The target is the chaperone protein YajL from an unclassified member of Candidatus Hydrogenedentes, possibly just one domain of it.

Target sequence: MSVVLVPLAPGCEELEAVTVIDIMRRGGLQVISAGLNQTVVSASRGVVLQADQLLEEAILNEEVSVVVLPGGMGGTRALMNAPFFTGWLKKRALEGMPVAAICAAPLILDQERLLSGKLYTAYPGVLDVALSENACYTGTVLEADGNIITSRGPGTAMEFALYLVELLAGKARRAEVEAGLVR

The starting design is a minibinder of 91 residues: SLSPEELKEQVEAFLEVLERFMEKKGLTPDPEVSEIIREALRISRLNKNAKRLLQKGIREKKGDSENFKKYLKELLEEVKATGGKVSPSSQ

In silico complex, binder last:
């Protein structure tokens, strides 16, 4: 069973996190939200999220096939400072697992040098020049370059999630989900 | 710090990524454009501000090749005049 993992950490961007989870579940994908060190996560604007399980449990016990990283500077920094997660993420990404990151979350990818040679986007001003060798910030709504998918911020979260439904479940399923969002 | 050979390799590698970005933006990379970018990157030694300004030019001048080339020529002149120490707020 292919599992989409959505890590949640204190200070994550709740609009992005919930949008990704909601839309990808509408797409019929098996989404597991996983809390860093705790399942009750206080998001950046005070929404309290109940994760499905602990993040360390999820990466040990689930057959994760895609990781989707919501932004929020607090949540991003917390994940960057969790070596069990960043080490696992880097290994899986180098093996070709799709990794998607929105808003500030591309900072996690850059810390692990996962943006090398790639076009990427992110929240304006947070990663205009990457540490990853030969990475190029585009400032677009979405970039998909190899197995790395990036998006700009809260206002692009729906397009980000719909792209992931298309990638994992096909164009027909994406179209059904998109119609149901009535945008 | 980078050797001359390492600098040349990294300049060419980043230029290739920028050319992919230019193509996505409808900016045709002709030999003159590529050479201006190569020189700006070489003289600035891949300075963070020079990279930022090149990315900004591609992002903001999409589809307008004449304005893009003018922007690049002005950037190269600034890079030469400052000895590669381009300001973050330039242009």
């Amino acid at each position: 069973m292919s599992v989409v993992l959505v890590p949640l950490a204190p200070g994550c961007e709740e609009l992005e996190a919930v949008t990704v989870i909601d839309i990808m579940r509408r797409g019929g994908l098996q989404v597991i939200s996983a809390g860093l060190n705790q399942t009750v996560v206080s998001a950046s604007r005070g929404v309290v999220l109940q994760a499905d399980q602990l993040l360390e449990e999820a990466i040990l016990n689930e057959e994760v096939s895609v990781v989707v990283l919501p932004g929020g500077m607090g949540g991003t920094r917390a994940l960057m400072n969790a070596p069990f997660f960043t080490g696992w993420l880097k290994k899986r990404a180098l093996e070709g697992m799709p990794v998607a990151a929105i808003c500030a979350a591309p900072l996690i990818l850059d810390q692990e040098r996962l943006l090398s040679g790639k076009l990427y986007t992110a929240y304006p001003g947070v990663l205009d020049v990457a540490l990853s060798e030969n990475a190029c910030y585009t400032g677009t709504v979405l970039e998909a370059d190899g197995n790395i998918i990036t998006s700009r911020g809260p206002g692009t979260a729906m397009e980000f999630a719909l792209y992931l439904v298309e990638l994992l479940a096909g164009k027909a399923r994406r179209a059904e989900v998109e119609a149901g969002l009535v945008r | 710090s980078l050797s001359p050979e390492e600098l040349k390799e990294q300049v060419e590698a980043f230029l290739e990524v920028l050319e992919r970005f230019m193509e996505k933006k409808g900016l045709t990379p002709d030999p003159e454009v590529s050479e201006i970018i190569r020189e700006a990157l070489r003289i600035s030694r891949l300075n963070k501000n020079a990279k930022r300004l090149l990315q900004k030019g591609i992002r903001e001048k999409k589809g307008d090749s004449e304005n893009f080339k003018k922007y690049l020529k002005e950037l190269l002149e600034e890079v030469k005049a400052t000895g590669g120490k381009v300001s973050p707020s330039s242009q």

The site on the target is mostly loop, taking in Gly117 to Leu119, Asp128, Val129 and Glu133 to Gly139, with Glu143 and Asp145 on strands. The binder faces it with helices 1 and 3. All structures and outcomes here are computed, not measured. Each step mutates the best design so far and is compared with it.

## Step 1: V17T

Will V17T let the binder engage the target more strongly? Yes, more strongly, the prediction says. Val17, in helix 1, rests against the target's Gly117. Threonine is similar in size but carries a hydroxyl, and it hydrogen-bonds to the backbone of the target's Asn134 while touching Cys136. The binder's Ala13 also comes up against Asn134. Pairing with exposed loop backbone probably explains the gain, and V17T is carried forward.

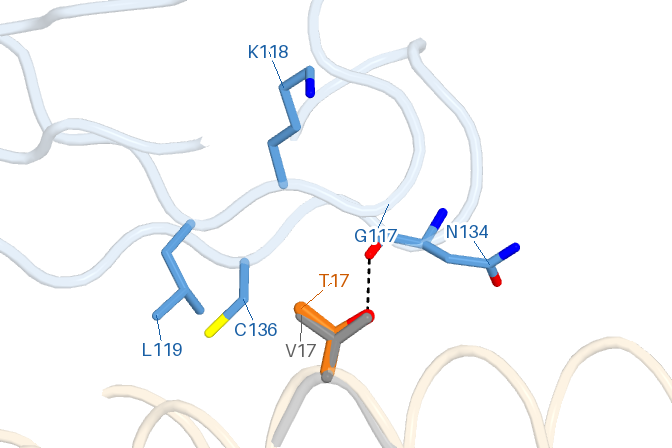
V17T beside the target's Gly117, Asn134 and Cys136, with the old side chain gray, the new one orange and target residues blue. Only one of the repeated predictions is pictured each time, with dashes for its possible hydrogen bonds; the discussion ignores those that don't recur across predictions.

## Step 2: K48L

Does predicted binding rise after K48L? No, it falls. Lys48, in helix 3, lies against the target's Val129, and leucine does too, while the binder's Phe21 loses touch with the target's Leu119. A hydrophobic partner for valine looks sensible, but lysine's long carbon chain may already serve that purpose. Lys48 stays.

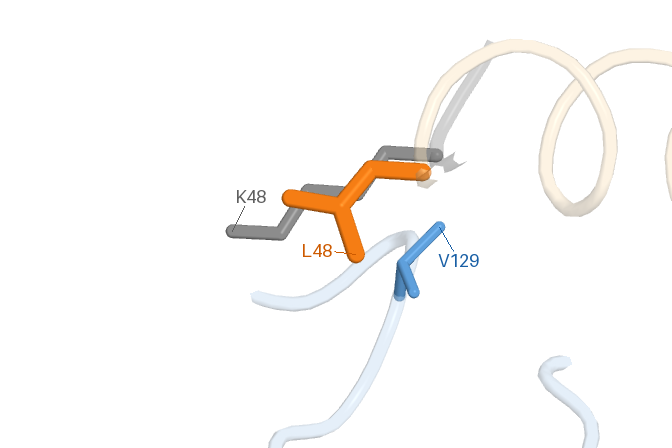
K48L beside the target's Val129.

## Step 3: L18F

Is L18F deleterious to binding? Yes, it is predicted to be. Leu18, in helix 1, only grazes the target's Cys136, whereas phenylalanine sits firmly against it. The binder's Thr17 adds contact with Asn134, and its Arg59 shifts from the target's Gly139 to Tyr137. These contacts do not readily explain the loss, though the ring may crowd its neighbours. Leu18 is kept.

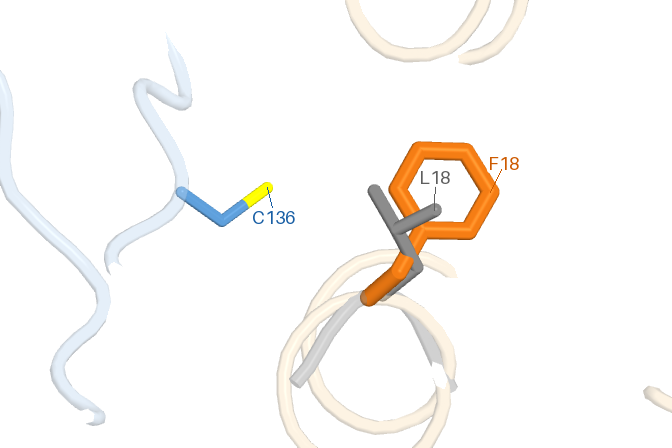
L18F beside the target's Cys136.

## Step 4: A13N+L18P+F21V+R59Y

Does the A13N+L18P+F21V+R59Y variant outperform the best design so far? No, it is predicted to underperform by a wide margin, and it cannot be placed reliably on the target. Before the change, Ala13 meets the target's Asn134, Phe21 spans Leu119, Cys136 and Thr138, and Arg59 meets Gly139. Proline at 18 could disrupt helix 1, and valine has far less reach than phenylalanine, but neither can be blamed alone. The set is dropped.

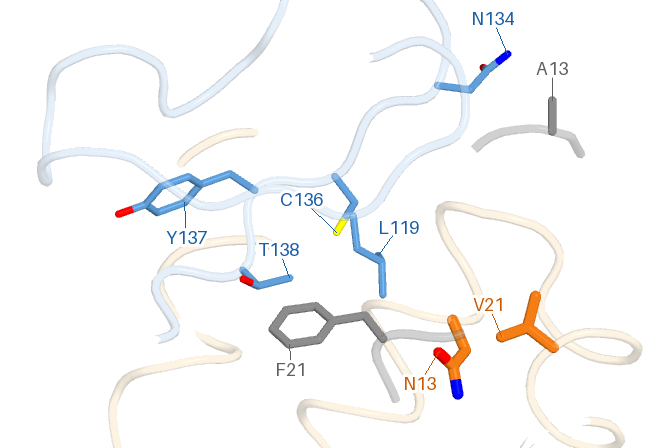
F21V and A13N with the target's Leu119, Asn134, Cys136 and Thr138, the variant laid onto the earlier design's pose.

## Step 5: F14L+T17L+F21L+Q55D

Suppose F14L+T17L+F21L+Q55D were present: would this be a poorer binder? Yes, a far poorer one in the model, with no dependable binding arrangement. Helix 1 gives up the rings that cover the target's Asn134, Cys136, Leu119 and Thr138, along with the Thr17 hydroxyl. In helix 3, Gln55 had hydrogen-bonded to the backbone of the target's Asp128 and Tyr137, and aspartate is shorter and lacks its donor group. Any of these could contribute, and none is kept.

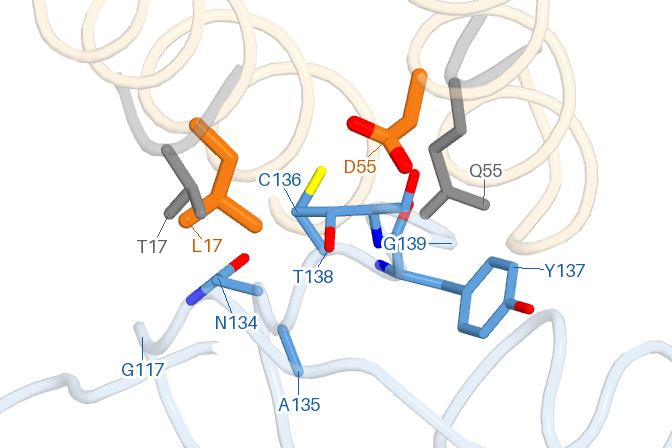
T17L and Q55D with the target's Gly117 and Asn134 to Gly139, the variant laid onto the earlier design's pose.

## Step 6: A13E+F21L+T28P+P88S

Will A13E+F21L+T28P+P88S strengthen the binder's hold? No, the predicted hold is much weaker. Glu13 hydrogen-bonds to the target's Asn134, but Leu21 reaches only Thr138, leaving Leu119 and Cys136. The binder's Gln55 loses its bond to the Asp128 backbone and its Lys51 leaves Val129, although Thr17, Leu18 and Lys24 gain contacts. Loop positions 28 and 88 make no lasting contact before or after. Losing the ring at 21 is a plausible but unproven cause, and the variant is set aside.

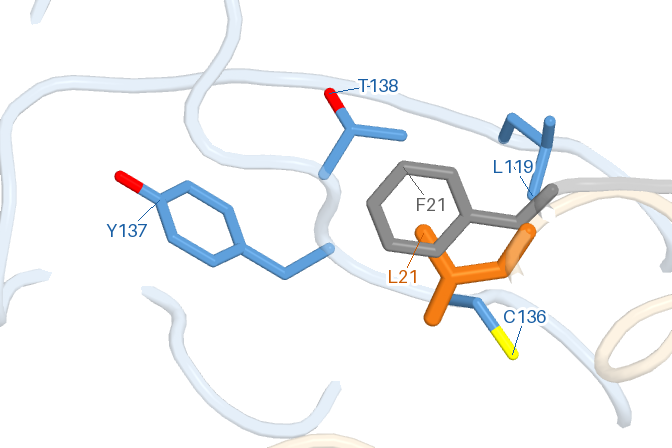
F21L with the target's Leu119, Cys136, Tyr137 and Thr138.

## Step 7: Q10E+R20K+F21W+R52K

Does modelled binding rise after Q10E+R20K+F21W+R52K? No, it falls steeply. None of the new residues keeps steady contact with the target. Gone are the links from Arg20 to the target's Gly117, Leu119 and Asp145, the patch covered by Phe21, and a salt bridge from Arg52, in helix 3, to Asp128. Tryptophan may be too bulky, or Glu10 may be repelled by the target's Glu133. The set is discarded.

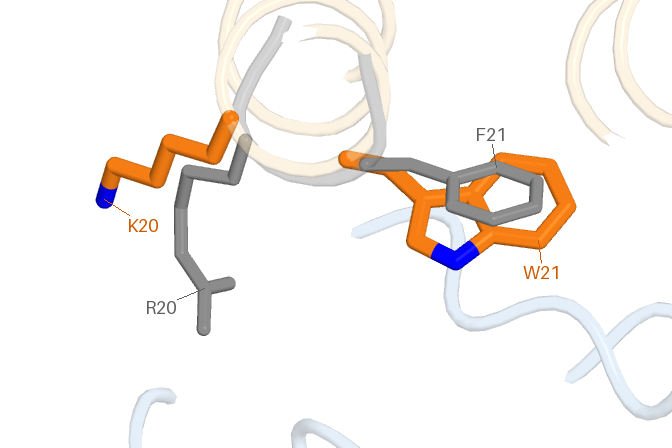
F21W and R20K, with the old binder laid onto the new pose and no target residue close enough to be drawn.

## Step 8: R20K

Is R20K by itself deleterious? Yes, according to the prediction. Lysine at this helix 1 position keeps the salt bridge to the target's Asp145 and the contact with Leu119, but loses the hydrogen bond to the Gly117 backbone. Arginine's broad guanidinium group can serve an acid and a backbone carbonyl together, so charge alone seems insufficient. Arg20 stays.

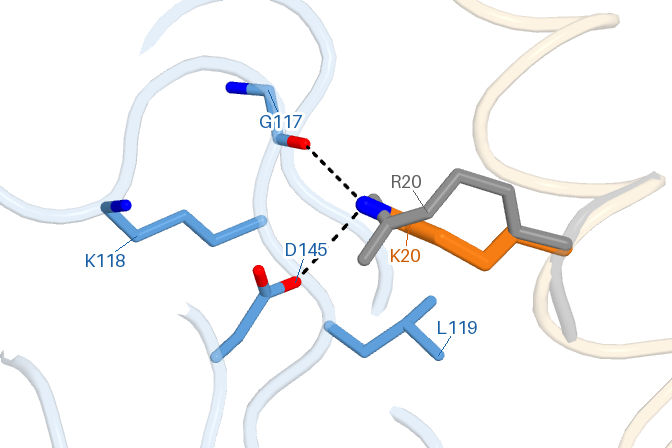
R20K with the target's Gly117, Leu119 and Asp145.

## Step 9: Q10T+T17Q+R20Y+K48W

Does Q10T+T17Q+R20Y+K48W outperform the best design so far? No, its computed binding is far worse, and its position on the target is uncertain. Tyrosine cannot replace the salt bridge from Arg20 to the target's Asp145. Glutamine may be too long to copy the bond from Thr17 to Asn134, and tryptophan adds bulk where Lys48 met Val129. Their separate costs are unknown, and all are dropped.

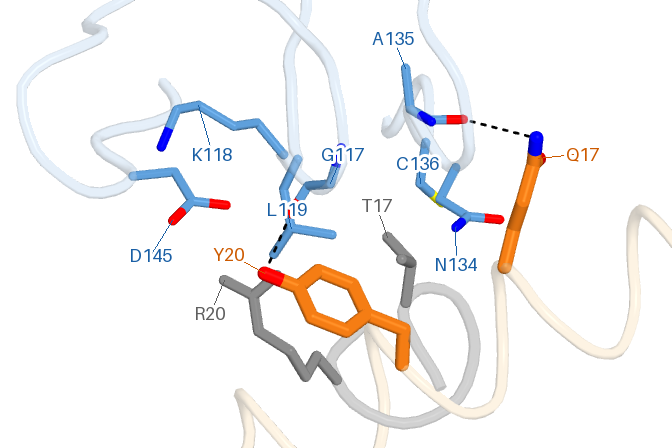
T17Q and R20Y with the target's Gly117, Leu119, Asn134, Cys136 and Asp145.

## Step 10: F21Y+K24A+R52F+R59K

With F21Y+K24A+R52F+R59K, would this become a poorer binder? Yes, it is expected to be much poorer. Tyr21 keeps the phenylalanine's contacts and adds a hydrogen bond to the backbone of the target's Thr138. However, Ala24 gives up a salt bridge to Glu143, Phe52 trades its salt bridge to Asp128 for simple contact, and the binder's Arg20 leaves Leu119. Lys59 bonds to the Gly139 backbone but sits near the target's Arg152, a like charge. Poorer charge pairing may outweigh the new bonds, and nothing is retained.

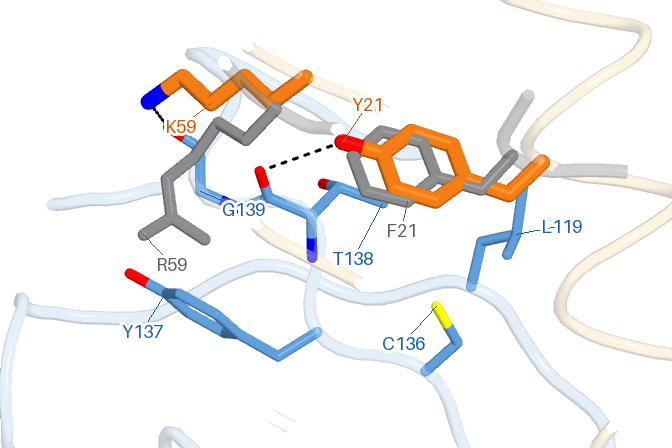
F21Y and R59K with the target's Leu119 and Cys136 to Gly139.

## Step 11: Q10K+A13G+F14Y+K25Q

Will Q10K+A13G+F14Y+K25Q let the binder engage more strongly? Yes, the model has it binding more strongly. All these positions lie in helix 1. Gln10 only brushed the target's Glu133 and Asn134, whereas Lys10 forms a salt bridge with Glu133. Tyr14 gives up the phenylalanine's contact with Cys136 but stays against Asn134 and adds a backbone hydrogen bond with it. Gly13 has little contact with Asn134, and position 25 has no steady partner either way. The new polar pairings probably help, though no mutation is isolated. The whole set is carried forward.

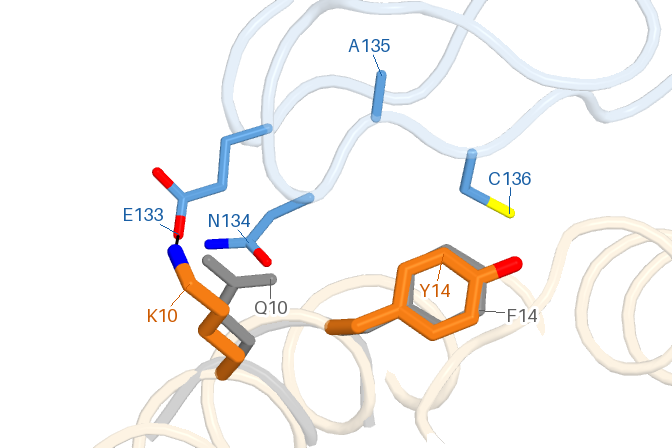
F14Y and Q10K with the target's Glu133 to Cys136.

## Step 12: R20L

Does predicted binding rise after R20L? No, it drops sharply. Leucine loses both the salt bridge to the target's Asp145 and the hydrogen bond to Gly117, and it scarcely reaches Leu119. The binder's Thr17 also parts from Leu119. With the smaller loss from lysine, this suggests that charge, reach and backbone bonding all matter here. Arg20 is kept.

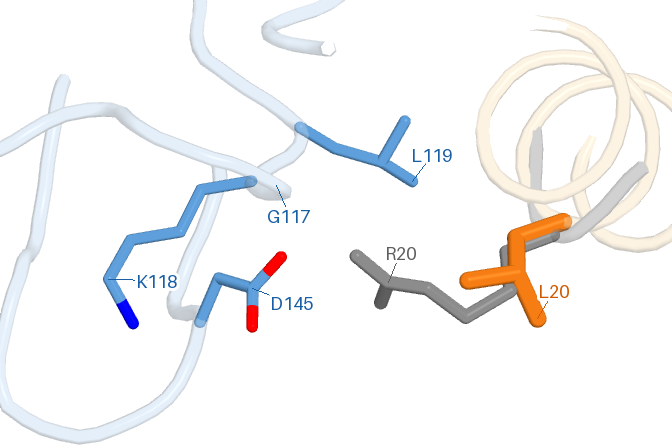
R20L with the target's Gly117, Leu119 and Asp145.

## Step 13: L18F+K24L+Q55Y+R59E

Is L18F+K24L+Q55Y+R59E deleterious? Yes, severely so in the prediction, which finds no trustworthy placement. L18F was already unfavorable alone on an earlier design. Leu24 cannot pair with the target's Glu143, Tyr55 replaces the amide that bridged Asp128 and Tyr137, and Glu59 reverses the charge beside Gly139. Losing positive charge probably suits this acidic site poorly, and the set is rejected.

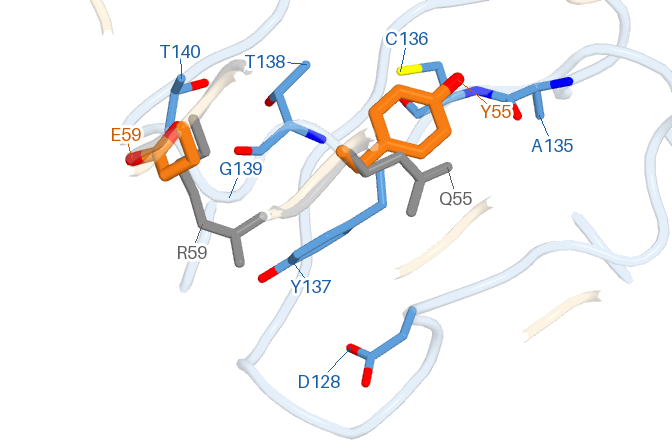
Q55Y and R59E with the target's Asp128 and Ala135 to Thr140, the variant laid onto the earlier design's pose.

## Step 14: N47Q

Does the N47Q variant outperform the best design so far? No, they are predicted to perform alike. Position 47 is in a binder loop, and neither amide makes steady contact with the target, so the extra length probably has nothing to act on. Asn47 stays.

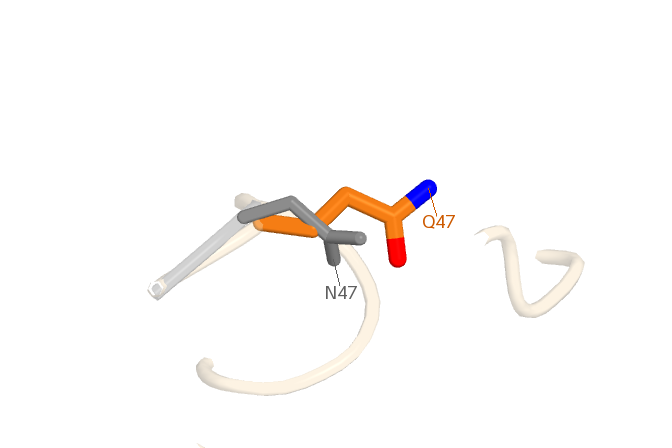
N47Q, with no target residue close enough to be drawn.

## Step 15: L46I

Suppose L46I were present: would the binder be poorer? No, it is modelled as about as good as before. This loop position has no lasting partner on the target with either residue, and the swap preserves size and hydrophobicity. Leu46 stays.

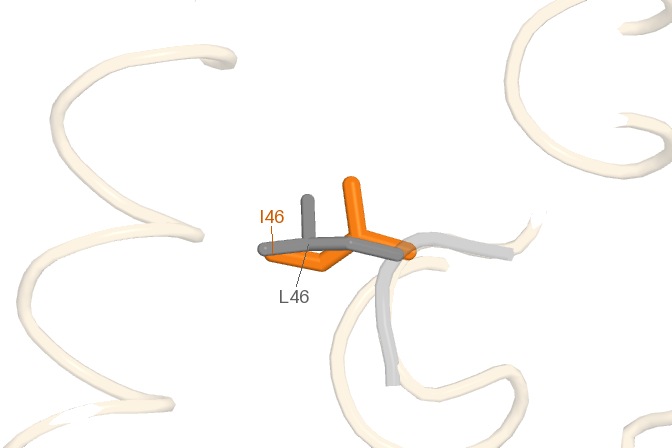
L46I, with no target residue near enough to be shown.

## Step 16: L18V+F21Y+K48E+R59A

Will L18V+F21Y+K48E+R59A make the binder engage more strongly? No, less strongly, by prediction. Val18 grazes the target's Cys136 as leucine did, Tyr21 again adds a bond to the Thr138 backbone, and Glu48 still meets Val129. Ala59 leaves Gly139 and only skims Thr138. The lost contact or the shift toward negative charge may be responsible, and the effect of tyrosine alone remains unknown. The variant is not kept.

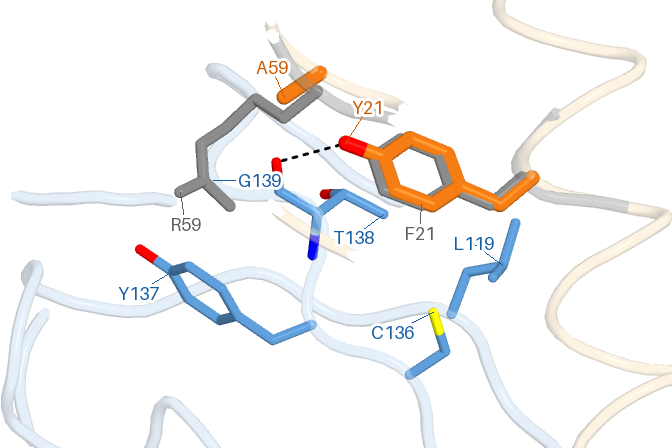
F21Y and R59A with the target's Leu119 and Cys136 to Gly139.

## What the target favors

The best design overall comes from step 11. It carries Q10K+A13G+F14Y+V17T+K25Q and is predicted to bind far better than the start, with a confidently modelled interface.

Final sequence: SLSPEELKEKVEGYLETLERFMEKQGLTPDPEVSEIIREALRISRLNKNAKRLLQKGIREKKGDSENFKKYLKELLEEVKATGGKVSPSSQ

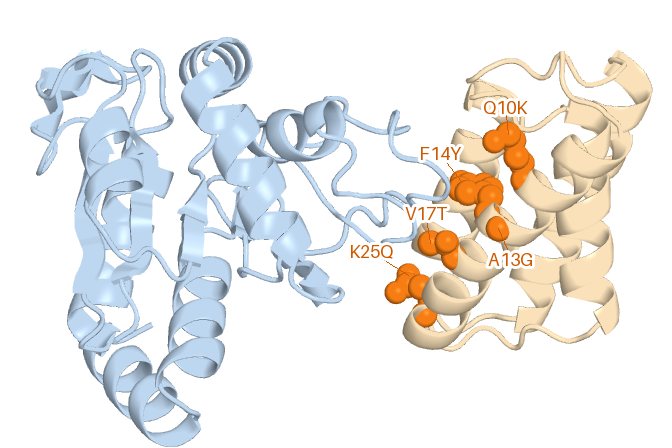
The whole final complex, with the target pale blue, the binder pale orange and side chains that differ from the start as orange spheres.

The predictions favor a binder that pairs with the target's exposed loop backbone and meets its acids with positive charges. The clearest evidence is in helix 1: a small hydroxyl-bearing threonine at 17 for the Asn134 backbone, and arginine at 20 for Gly117, Leu119 and Asp145. Evidence from combined mutations also supports lysines at 10 and 24 for Glu133 and Glu143, tyrosine at 14 against Asn134, and phenylalanine at 21 across Leu119, Cys136 and Thr138.

In helix 3, the favored design sets lysines at 48 and 51 against the target's Val129, glutamine at 55 between the Asp128 and Tyr137 backbones, and arginine at 59 against Gly139.

The predictions argue against lysine or leucine at binder position 20, leucine at 48 and phenylalanine at 18. More tentatively, they discourage shrinking the ring at 21, replacing Gln55 or removing positive charges that face the target. Conservative swaps at loop positions 46 and 47 make little predicted difference.